Client: The target is the transposase helix-turn-helix domain-containing protein from Cyanophyceae: MTSPLERIESHPQEAKRLIGIRYEDFISLVMLAEQRHIEKQAEIEKNKIRLIAPGGGRSAEMTVKQGICLCLVYLRQKPTFEILGLLFSVSRNKANKTFNYWVEILP

The starting binder is this nanobody, with both chains numbered sequentially: QVQLQESGGGLVQAGGSLRLSCTTSGFIDSIFADSWFRQAPGEEREFVGAIRVEGGRTYYADSVKGRFTISRDNAKNTFYLQMNSLKTEDTAVYYCAALVFGSSPAGSKYYWGQGTQVTVSS

Predicted structure:
């Protein structure tokens, strides 16, 4: 099953129909989202200094591209979060949390 | 799980240049971006800039754009802050940091170095 992100990367001309903006505008938005993510996480860590400690990795992750694409699909197509999760191979709860994080960062 | 160590701080005259280095070790495959911050006495810690580990795109605070450059040497797991045209207001403790992308964006965390002093005299 091809995800919406895989679809628009292989067929960029379909981006406006599927996610509501042209592929090149999507890429520009991803770059802005990366910058805002770095800045937001820095603000959360403001005035705190933490010495390095060993820790475990994580299991699965969504890239910034996947998260932004997920937001745009939600806004364009208005699926349930359950369907959105199926499209991006994540749980309903993860789809919901991903949308809520990135929608606040988007202009 | 990620360790960072700065080096290269010191005393420099206004208008001069200085290059800071940060070596990363540990579970470095999870690093999203390598970053520099600074904190002057009595002030909040300020973002200086970052380099995205994948692809190498750089980001800078407005106060340092055009004067500071961040680069990364993947072979040495080291990233740098080249500081040019230094001003007295650049005086601060500089920290390198690694932003690790968690299982979700809200689960991301910064790991910090110990800091290195940069002093710019007039």
């Amino acid at each position: 099953m091809t995800s919406p992100l895989e679809r628009i990367e292989s067929h960029p001309q379909e981006a406006k129909r599927l996610i509501g903006i042209r592929y090149e505008d999507f890429i520009s938005l991803v770059m802005l989202a990366e910058q805002r993510h770095i800045e937001k996480q820095a603000e959360i860590e403001k005035n705190k200094i933490r010495l390095i400690a060993p820790g475990g990795g994580r299991s699965a992750e969504m890239t910034v591209k996947q998260g932004i694409c997920l937001c745009l699909v939600y806004l364009r197509q208005k699926p349930t979060f359950e369907i959105l999760g199926l499209l991006f191979s994540v749980s309903r709860n993860k789809a919901n949390k991903t949308f809520n994080y990135w929608v606040e960062i988007l202009p | 799980q990620v360790q960072l160590q700065e080096s290269g701080g010191g005393l420099v005259q206004a208008g001069g240049s200085l290059r800071l280095s940060c070596t990363t070790s540990g579970f470095i495959d999870s690093i999203f971006a390598d970053s520099w911050f600074r904190q002057a006495p009595g002030e909040e810690r300020e973002f200086v800039g970052a380099i995205r580990v994948e692809g190498g795109r750089t980001y800078y605070a407005d106060s340092v754009k055009g004067r500071f450059t961040i680069s990364r040497d993947n072979a040495k797991n080291t990233f740098y802050l080249q500081m040019n045209s230094l001003k007295t207001e650049d005086t601060a403790v500089y920290y390198c940091a690694a932003l690790v992308f968690g299982s979700s964006p809200a689960g991301s965390k910064y790991y910090w170095g110990q800091g290195t002093q940069v002093t710019v005299s007039s």

Consultant: Every structure and binding outcome here is a computed prediction, not a measurement.

Client: What does S to N at position 108 do to the interaction?

Consultant: It is predicted to loosen it. Neither the start nor this CDR3 variant has a reliable placement on the target, so contacts cannot say why. The start remains the running best.

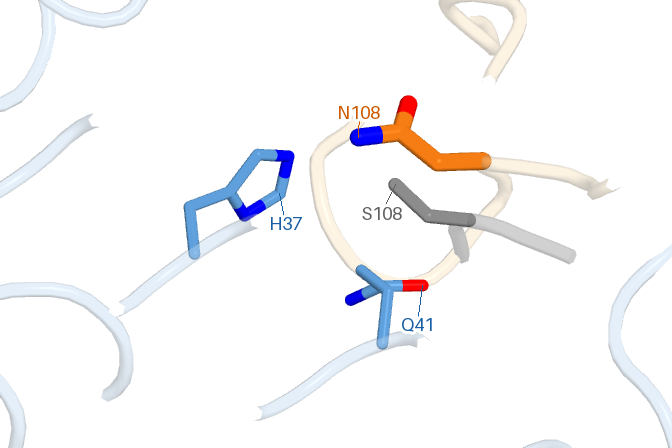
S to N at position 108 near target H37 and Q41, with the old side chain gray, the new one orange and target residues blue. These views use one predicted model apiece and draw its polar contacts as dashes; the text counts only contacts that most of the models share.

Client: Is a candidate with P to L at position 105 and A to R at position 106 the better binder?

Consultant: No, it is predicted to be worse. The binding arrangement is uncertain with or without these CDR3 swaps, leaving the decline unexplained. Both are dropped.

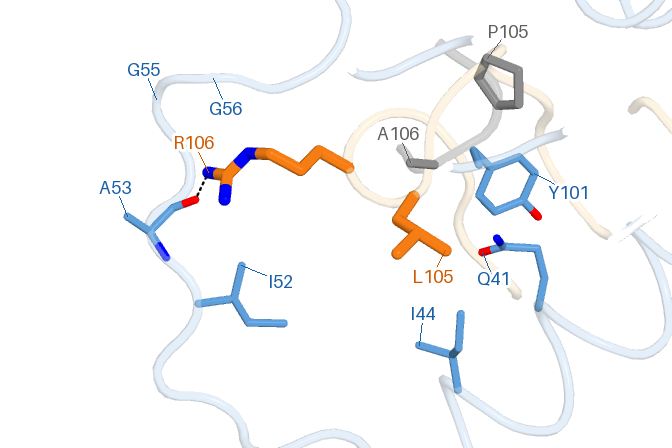
P to L at position 105 and A to R at position 106 near target I52, A53 and Y101, with the old binder overlaid on the new pose.

Client: Does F to E at position 101 give the target a stronger partner than the running best?

Consultant: Yes, a far stronger one in the prediction. The previously unplaced binder now settles on the target, although its new CDR3 glutamate makes no consistent contact. An aromatic ring here may hinder a loop shape that glutamate allows. This candidate becomes the running best.

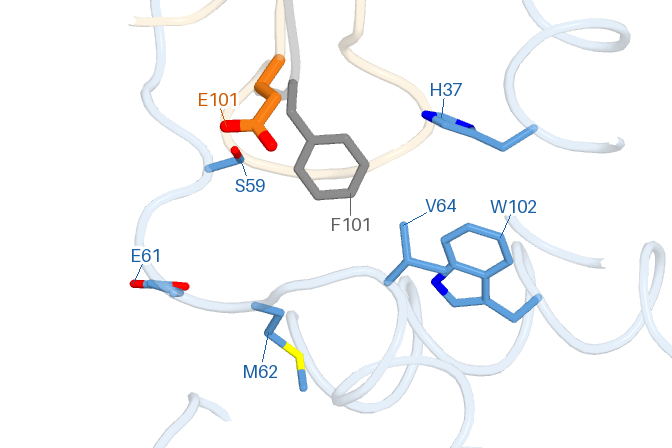
F to E at position 101, with target H37, S59, E61 and W102.

Client: Does A to S at position 33 make the binder stickier?

Consultant: No, it is modelled as far less sticky. Binder A33, in CDR1, rests against target I38, and with serine the complex is no longer well defined. A polar hydroxyl probably suits that hydrophobic neighbour poorly. Alanine stays.

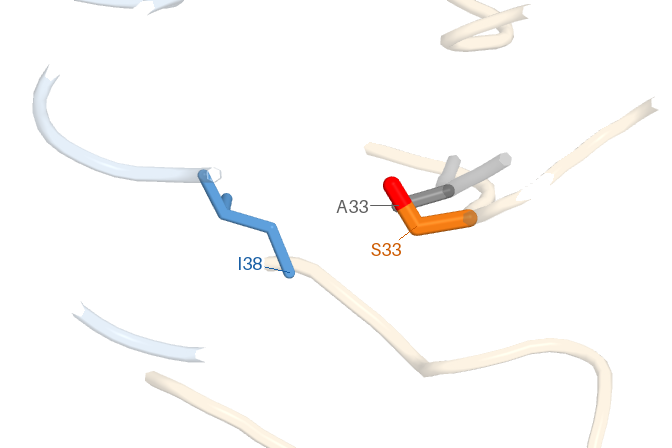
A to S at position 33, with target I38.

Client: Suppose we swap Y to F at position 59. Is the binder poorer?

Consultant: No, it is predicted to be about as good. This CDR2 tyrosine hydrogen-bonds to target E34 and lies against E34, Q35 and I38; phenylalanine keeps only Q35 and I38. Binder F47 also loses target E39, but binder R57 gains a hydrogen bond to the target's M31 backbone, and binder W112 touches and hydrogen-bonds to target E45. These gains may offset the missing hydroxyl. The running best keeps tyrosine.

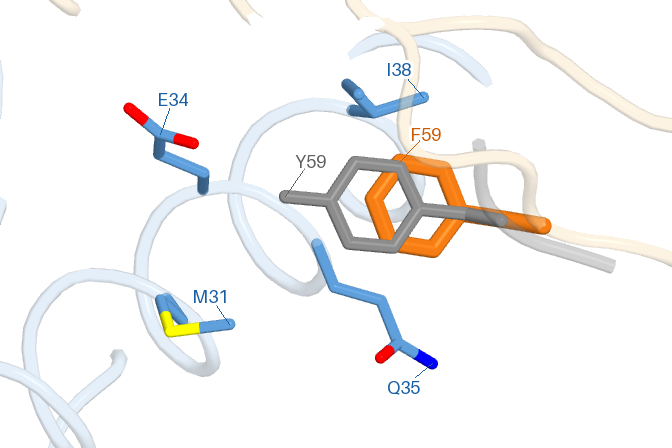
Y to F at position 59, with target M31, E34, Q35 and I38.

Client: Tell me what S to R at position 103 does to the interaction.

Consultant: It tightens the predicted interaction. The CDR3 serine offers only a backbone hydrogen bond to target K94. Arginine keeps that, leans on target R58, and forms both a salt bridge and a backbone-to-backbone hydrogen bond with target E61. Binder S30 also meets target G57. Arginine's reach and positive charge likely suit the acidic E61, and the swap joins the running best.

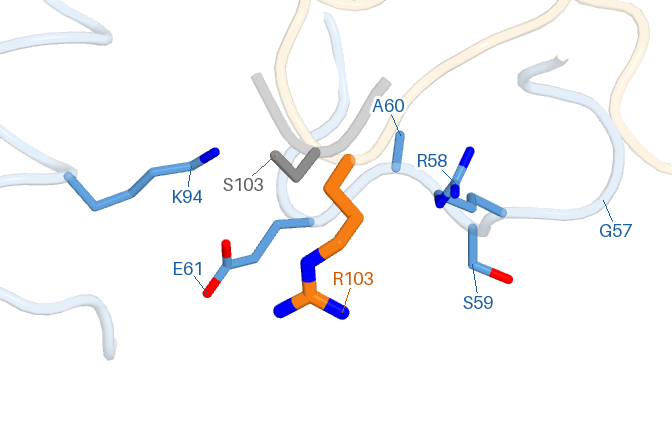
S to R at position 103, with target R58, E61 and K94.

Client: Does Y to S at position 110 make a better binder?

Consultant: No, a far worse one is predicted. This CDR3 tyrosine hydrogen-bonds to the backbone of target I38 and lies along Q41, A42 and E45. Serine is presumably too short to cover that stretch of helix, and no dependable pose remains. Tyrosine stays.

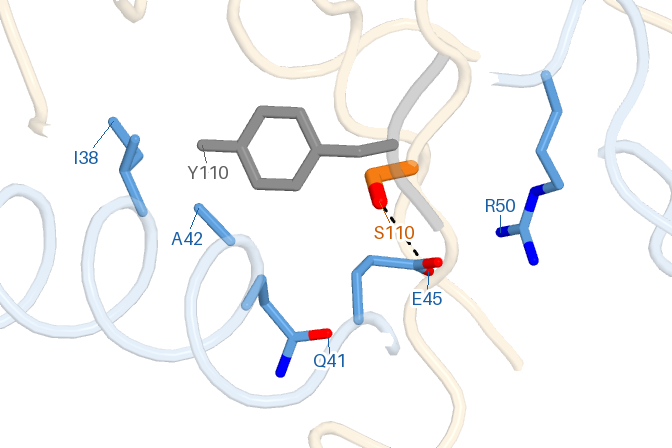
Y to S at position 110, with target I38, Q41, A42 and E45.

Client: Would E to Y at position 101 give the target a stronger partner?

Consultant: No, a much weaker one, as computed. In the running best, binder E101 sits against target A60; the tyrosine instead meets target L32 in a different binding arrangement. Together with the starting phenylalanine, this suggests that aromatic rings fit badly here. Glutamate stays.

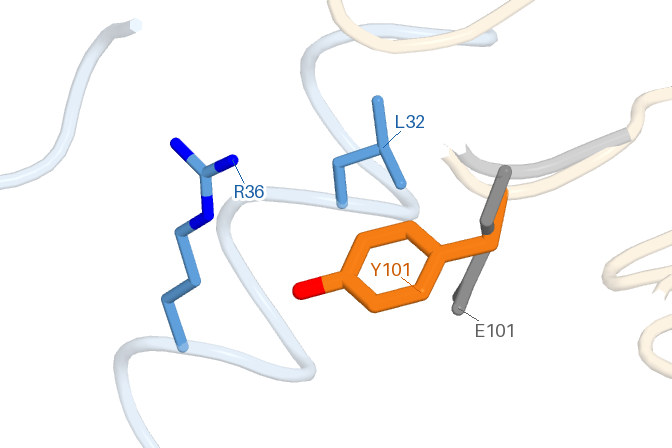
E to Y at position 101 near target L32 and R36, with the old binder overlaid on the new pose.

Client: Is the binder stickier with G to Y at position 102?

Consultant: No, it is expected to be less sticky. The CDR3 glycine grazes target S59 and A60, while tyrosine brushes only S59. Binder E101 gains a hydrogen bond to target H37 but leaves A60, and binder Y59 leaves target I38. The bulk seems to disturb other contacts while adding little itself, so glycine stays.

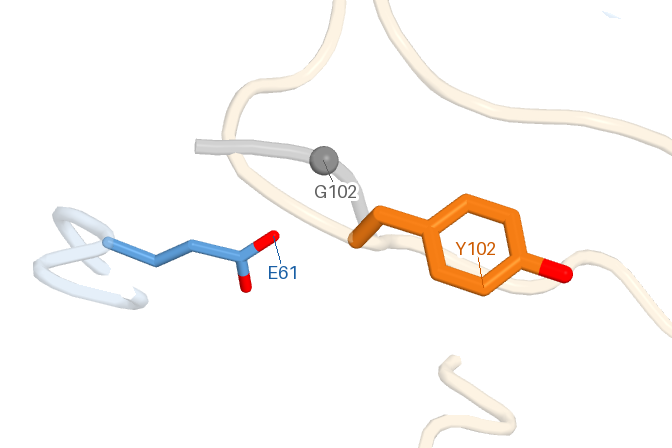
G to Y at position 102, with target E61.

Client: Suppose a candidate has L to Y at position 99 and G to L at position 102. Is it poorer?

Consultant: Yes, far poorer by prediction. Binder L99 nestles against target I38 and Q41, and binder G102 skims target S59 and A60. With both enlarged, the binder has no trustworthy placement. Crowding in CDR3 is plausible, but neither swap can be blamed alone, and neither is kept.

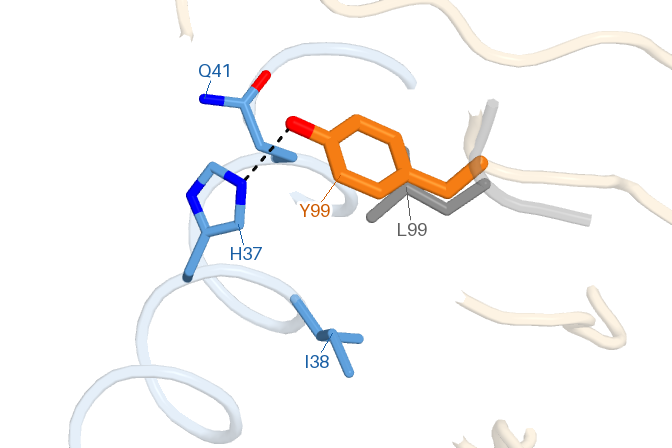
L to Y at position 99, with target H37, I38 and Q41.

Client: What do V to G at position 53 and V to I at position 100 do together?

Consultant: They tighten the modelled interaction. Position 53, in CDR2, has no lasting target contact either way. In CDR3, valine 100 lightly touches target G56 and G57, and isoleucine only G57. Binder F47 gains target Q35 and binder W112 gains target A42. Meanwhile binder Y59 and E101 lose their packing against target I38 and A60 respectively, and binder R103 loses its bond to target K94. These mixed changes explain little and single out neither swap. Both enter the running best.

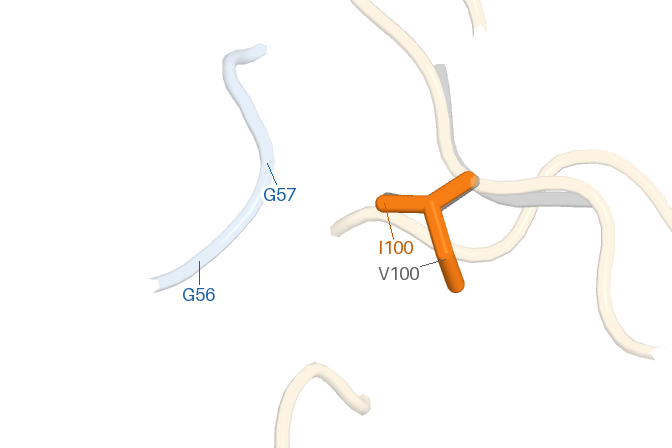
V to I at position 100, with target G56 and G57.

Client: Is the candidate with F to V at position 32 the better binder?

Consultant: No, it is predicted to be far worse. Binder F32, in CDR1, fits against target E34, H37, I38 and V64. Valine probably cannot fill that space, and the binder's position becomes uncertain. Phenylalanine stays.

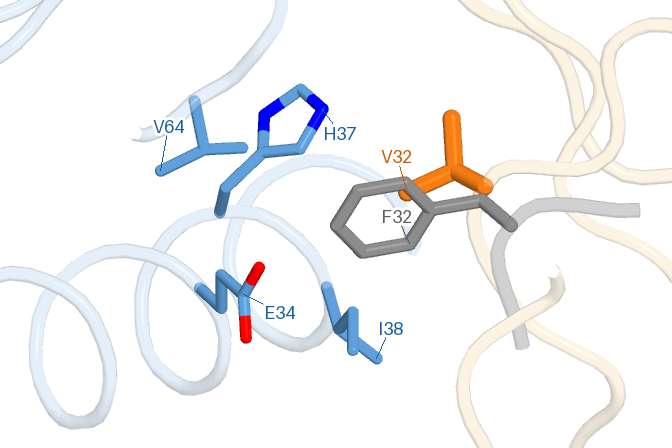
F to V at position 32, with target E34, H37, I38 and V64.

Client: Do S to I at position 104 and S to I at position 108 give the target a stronger partner?

Consultant: No, the prediction is a far weaker one. Binder S104 just reaches target K94, and binder S108 sits against target Q41; with the isoleucines, no convincing complex forms. Branched hydrophobic groups may be awkward beside these polar residues, though the two effects cannot be separated. Both serines stay.

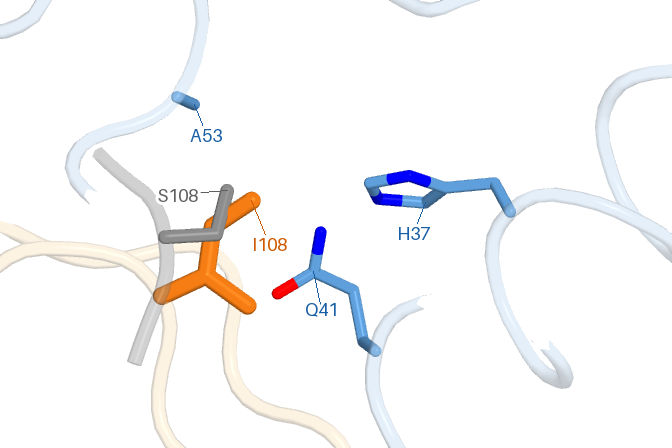
S to I at position 108, with target H37, Q41 and A53.

Client: Does Y to R at position 110 make the binder stickier?

Consultant: No, it is computed to be far less sticky. Tyrosine's bond to the target's I38 backbone and its contacts with Q41, A42 and E45 give way to an unresolved pose. Arginine might seem a match for E45, but its result and serine's suggest that the hydroxyl-bearing ring is what fits. Tyrosine is retained.

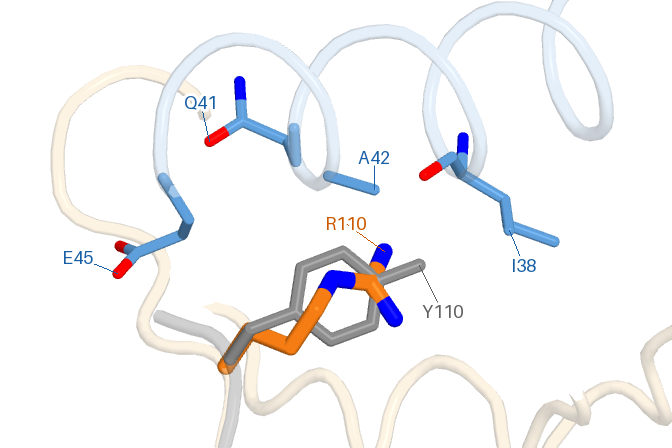
Y to R at position 110 near target I38, Q41, A42 and E45, with the variant overlaid on the earlier design's pose.

Client: Suppose P to L at position 105 comes with A to P at position 106. Is the binder poorer?

Consultant: Yes, it is predicted to be poorer. Binder P105 lies against target Y101 and W102, and binder A106 against that same tyrosine; neither replacement holds a contact. The pose shifts, binder S30 leaves target G57, and target R58 loses its backbone bond with binder E101 and its contact with binder R103. Relocating the rigid proline may reshape CDR3, but neither swap is isolated. The running best stands.

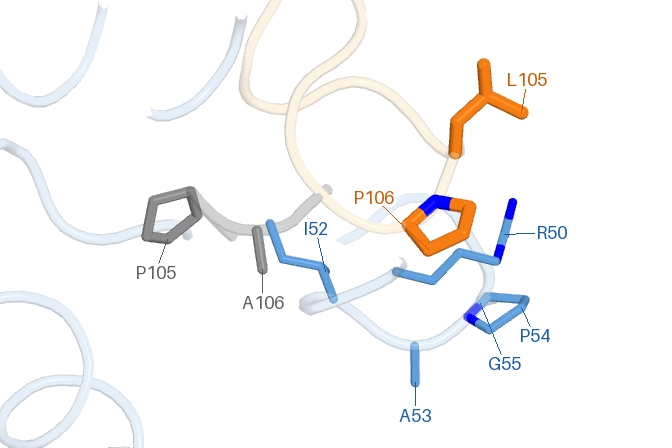
P to L at position 105 and A to P at position 106 near target I52, A53 and P54, with the old binder overlaid on the new pose.

Client: What does E to G at position 101 do to the interaction?

Consultant: It greatly loosens the predicted interaction. Binder E101 pairs backbone to backbone with target R58 and hydrogen-bonds to the A60 backbone. Glycine holds neither, and binder R103 loses target R58 along with its salt bridge and backbone bond to E61. Avoiding a ring is apparently not enough: glutamate may brace the loop where glycine leaves it too flexible. Glutamate stays.

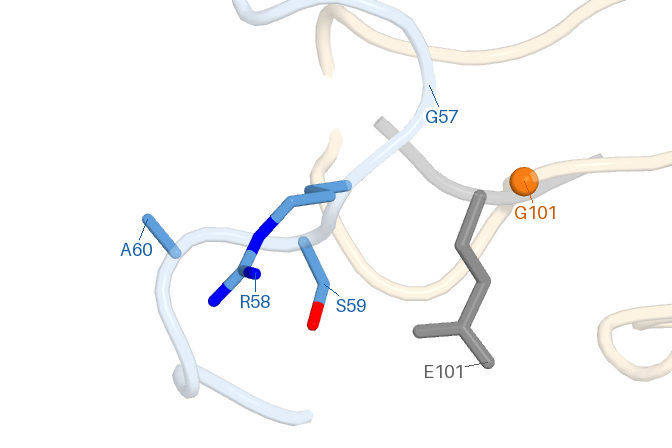
E to G at position 101, with target R58, S59 and A60.

Client: Which design is best overall?

Consultant: It combines V to G at position 53, V to I at position 100, F to E at position 101 and S to R at position 103. It is predicted to bind far better than the start, with moderate confidence in the interface. Its sequence is: QVQLQESGGGLVQAGGSLRLSCTTSGFIDSIFADSWFRQAPGEEREFVGAIRGEGGRTYYADSVKGRFTISRDNAKNTFYLQMNSLKTEDTAVYYCAALIEGRSPAGSKYYWGQGTQVTVSS

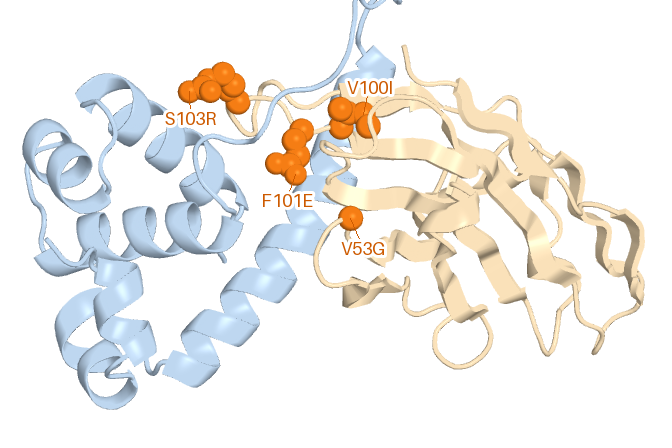
The whole final complex, with the target pale blue, the binder pale orange and side chains that differ from the start as orange spheres.

Client: What does this target want from a binder?

Consultant: The predictions favor hydrophobic cover around target I38, supplied by an aromatic F32, a small A33, and F47, A50 and L99 on the binder, with tyrosine at 110 further along the target helix. Complementary charges flank this patch: binder R52 pairs with target E34, and binder E44 with target K46, though no swap tests either. Tyrosine and phenylalanine serve about equally at binder position 59.

Against the target loop from R58 to E61, they favor glutamate at binder position 101 for hydrogen bonds to the backbone, and arginine at 103 for the salt bridge. Binder P105 and A106 cover the target's aromatic patch at Y101 and W102.

In the binder, they disfavor an aromatic or glycine at 101, bulk at 102, a hydroxyl at 33, and losing the ring at 32 or 110. On the evidence of paired swaps only, they also disfavor enlarging 99 with 102, placing isoleucines at 104 and 108, and replacing P105 with A106.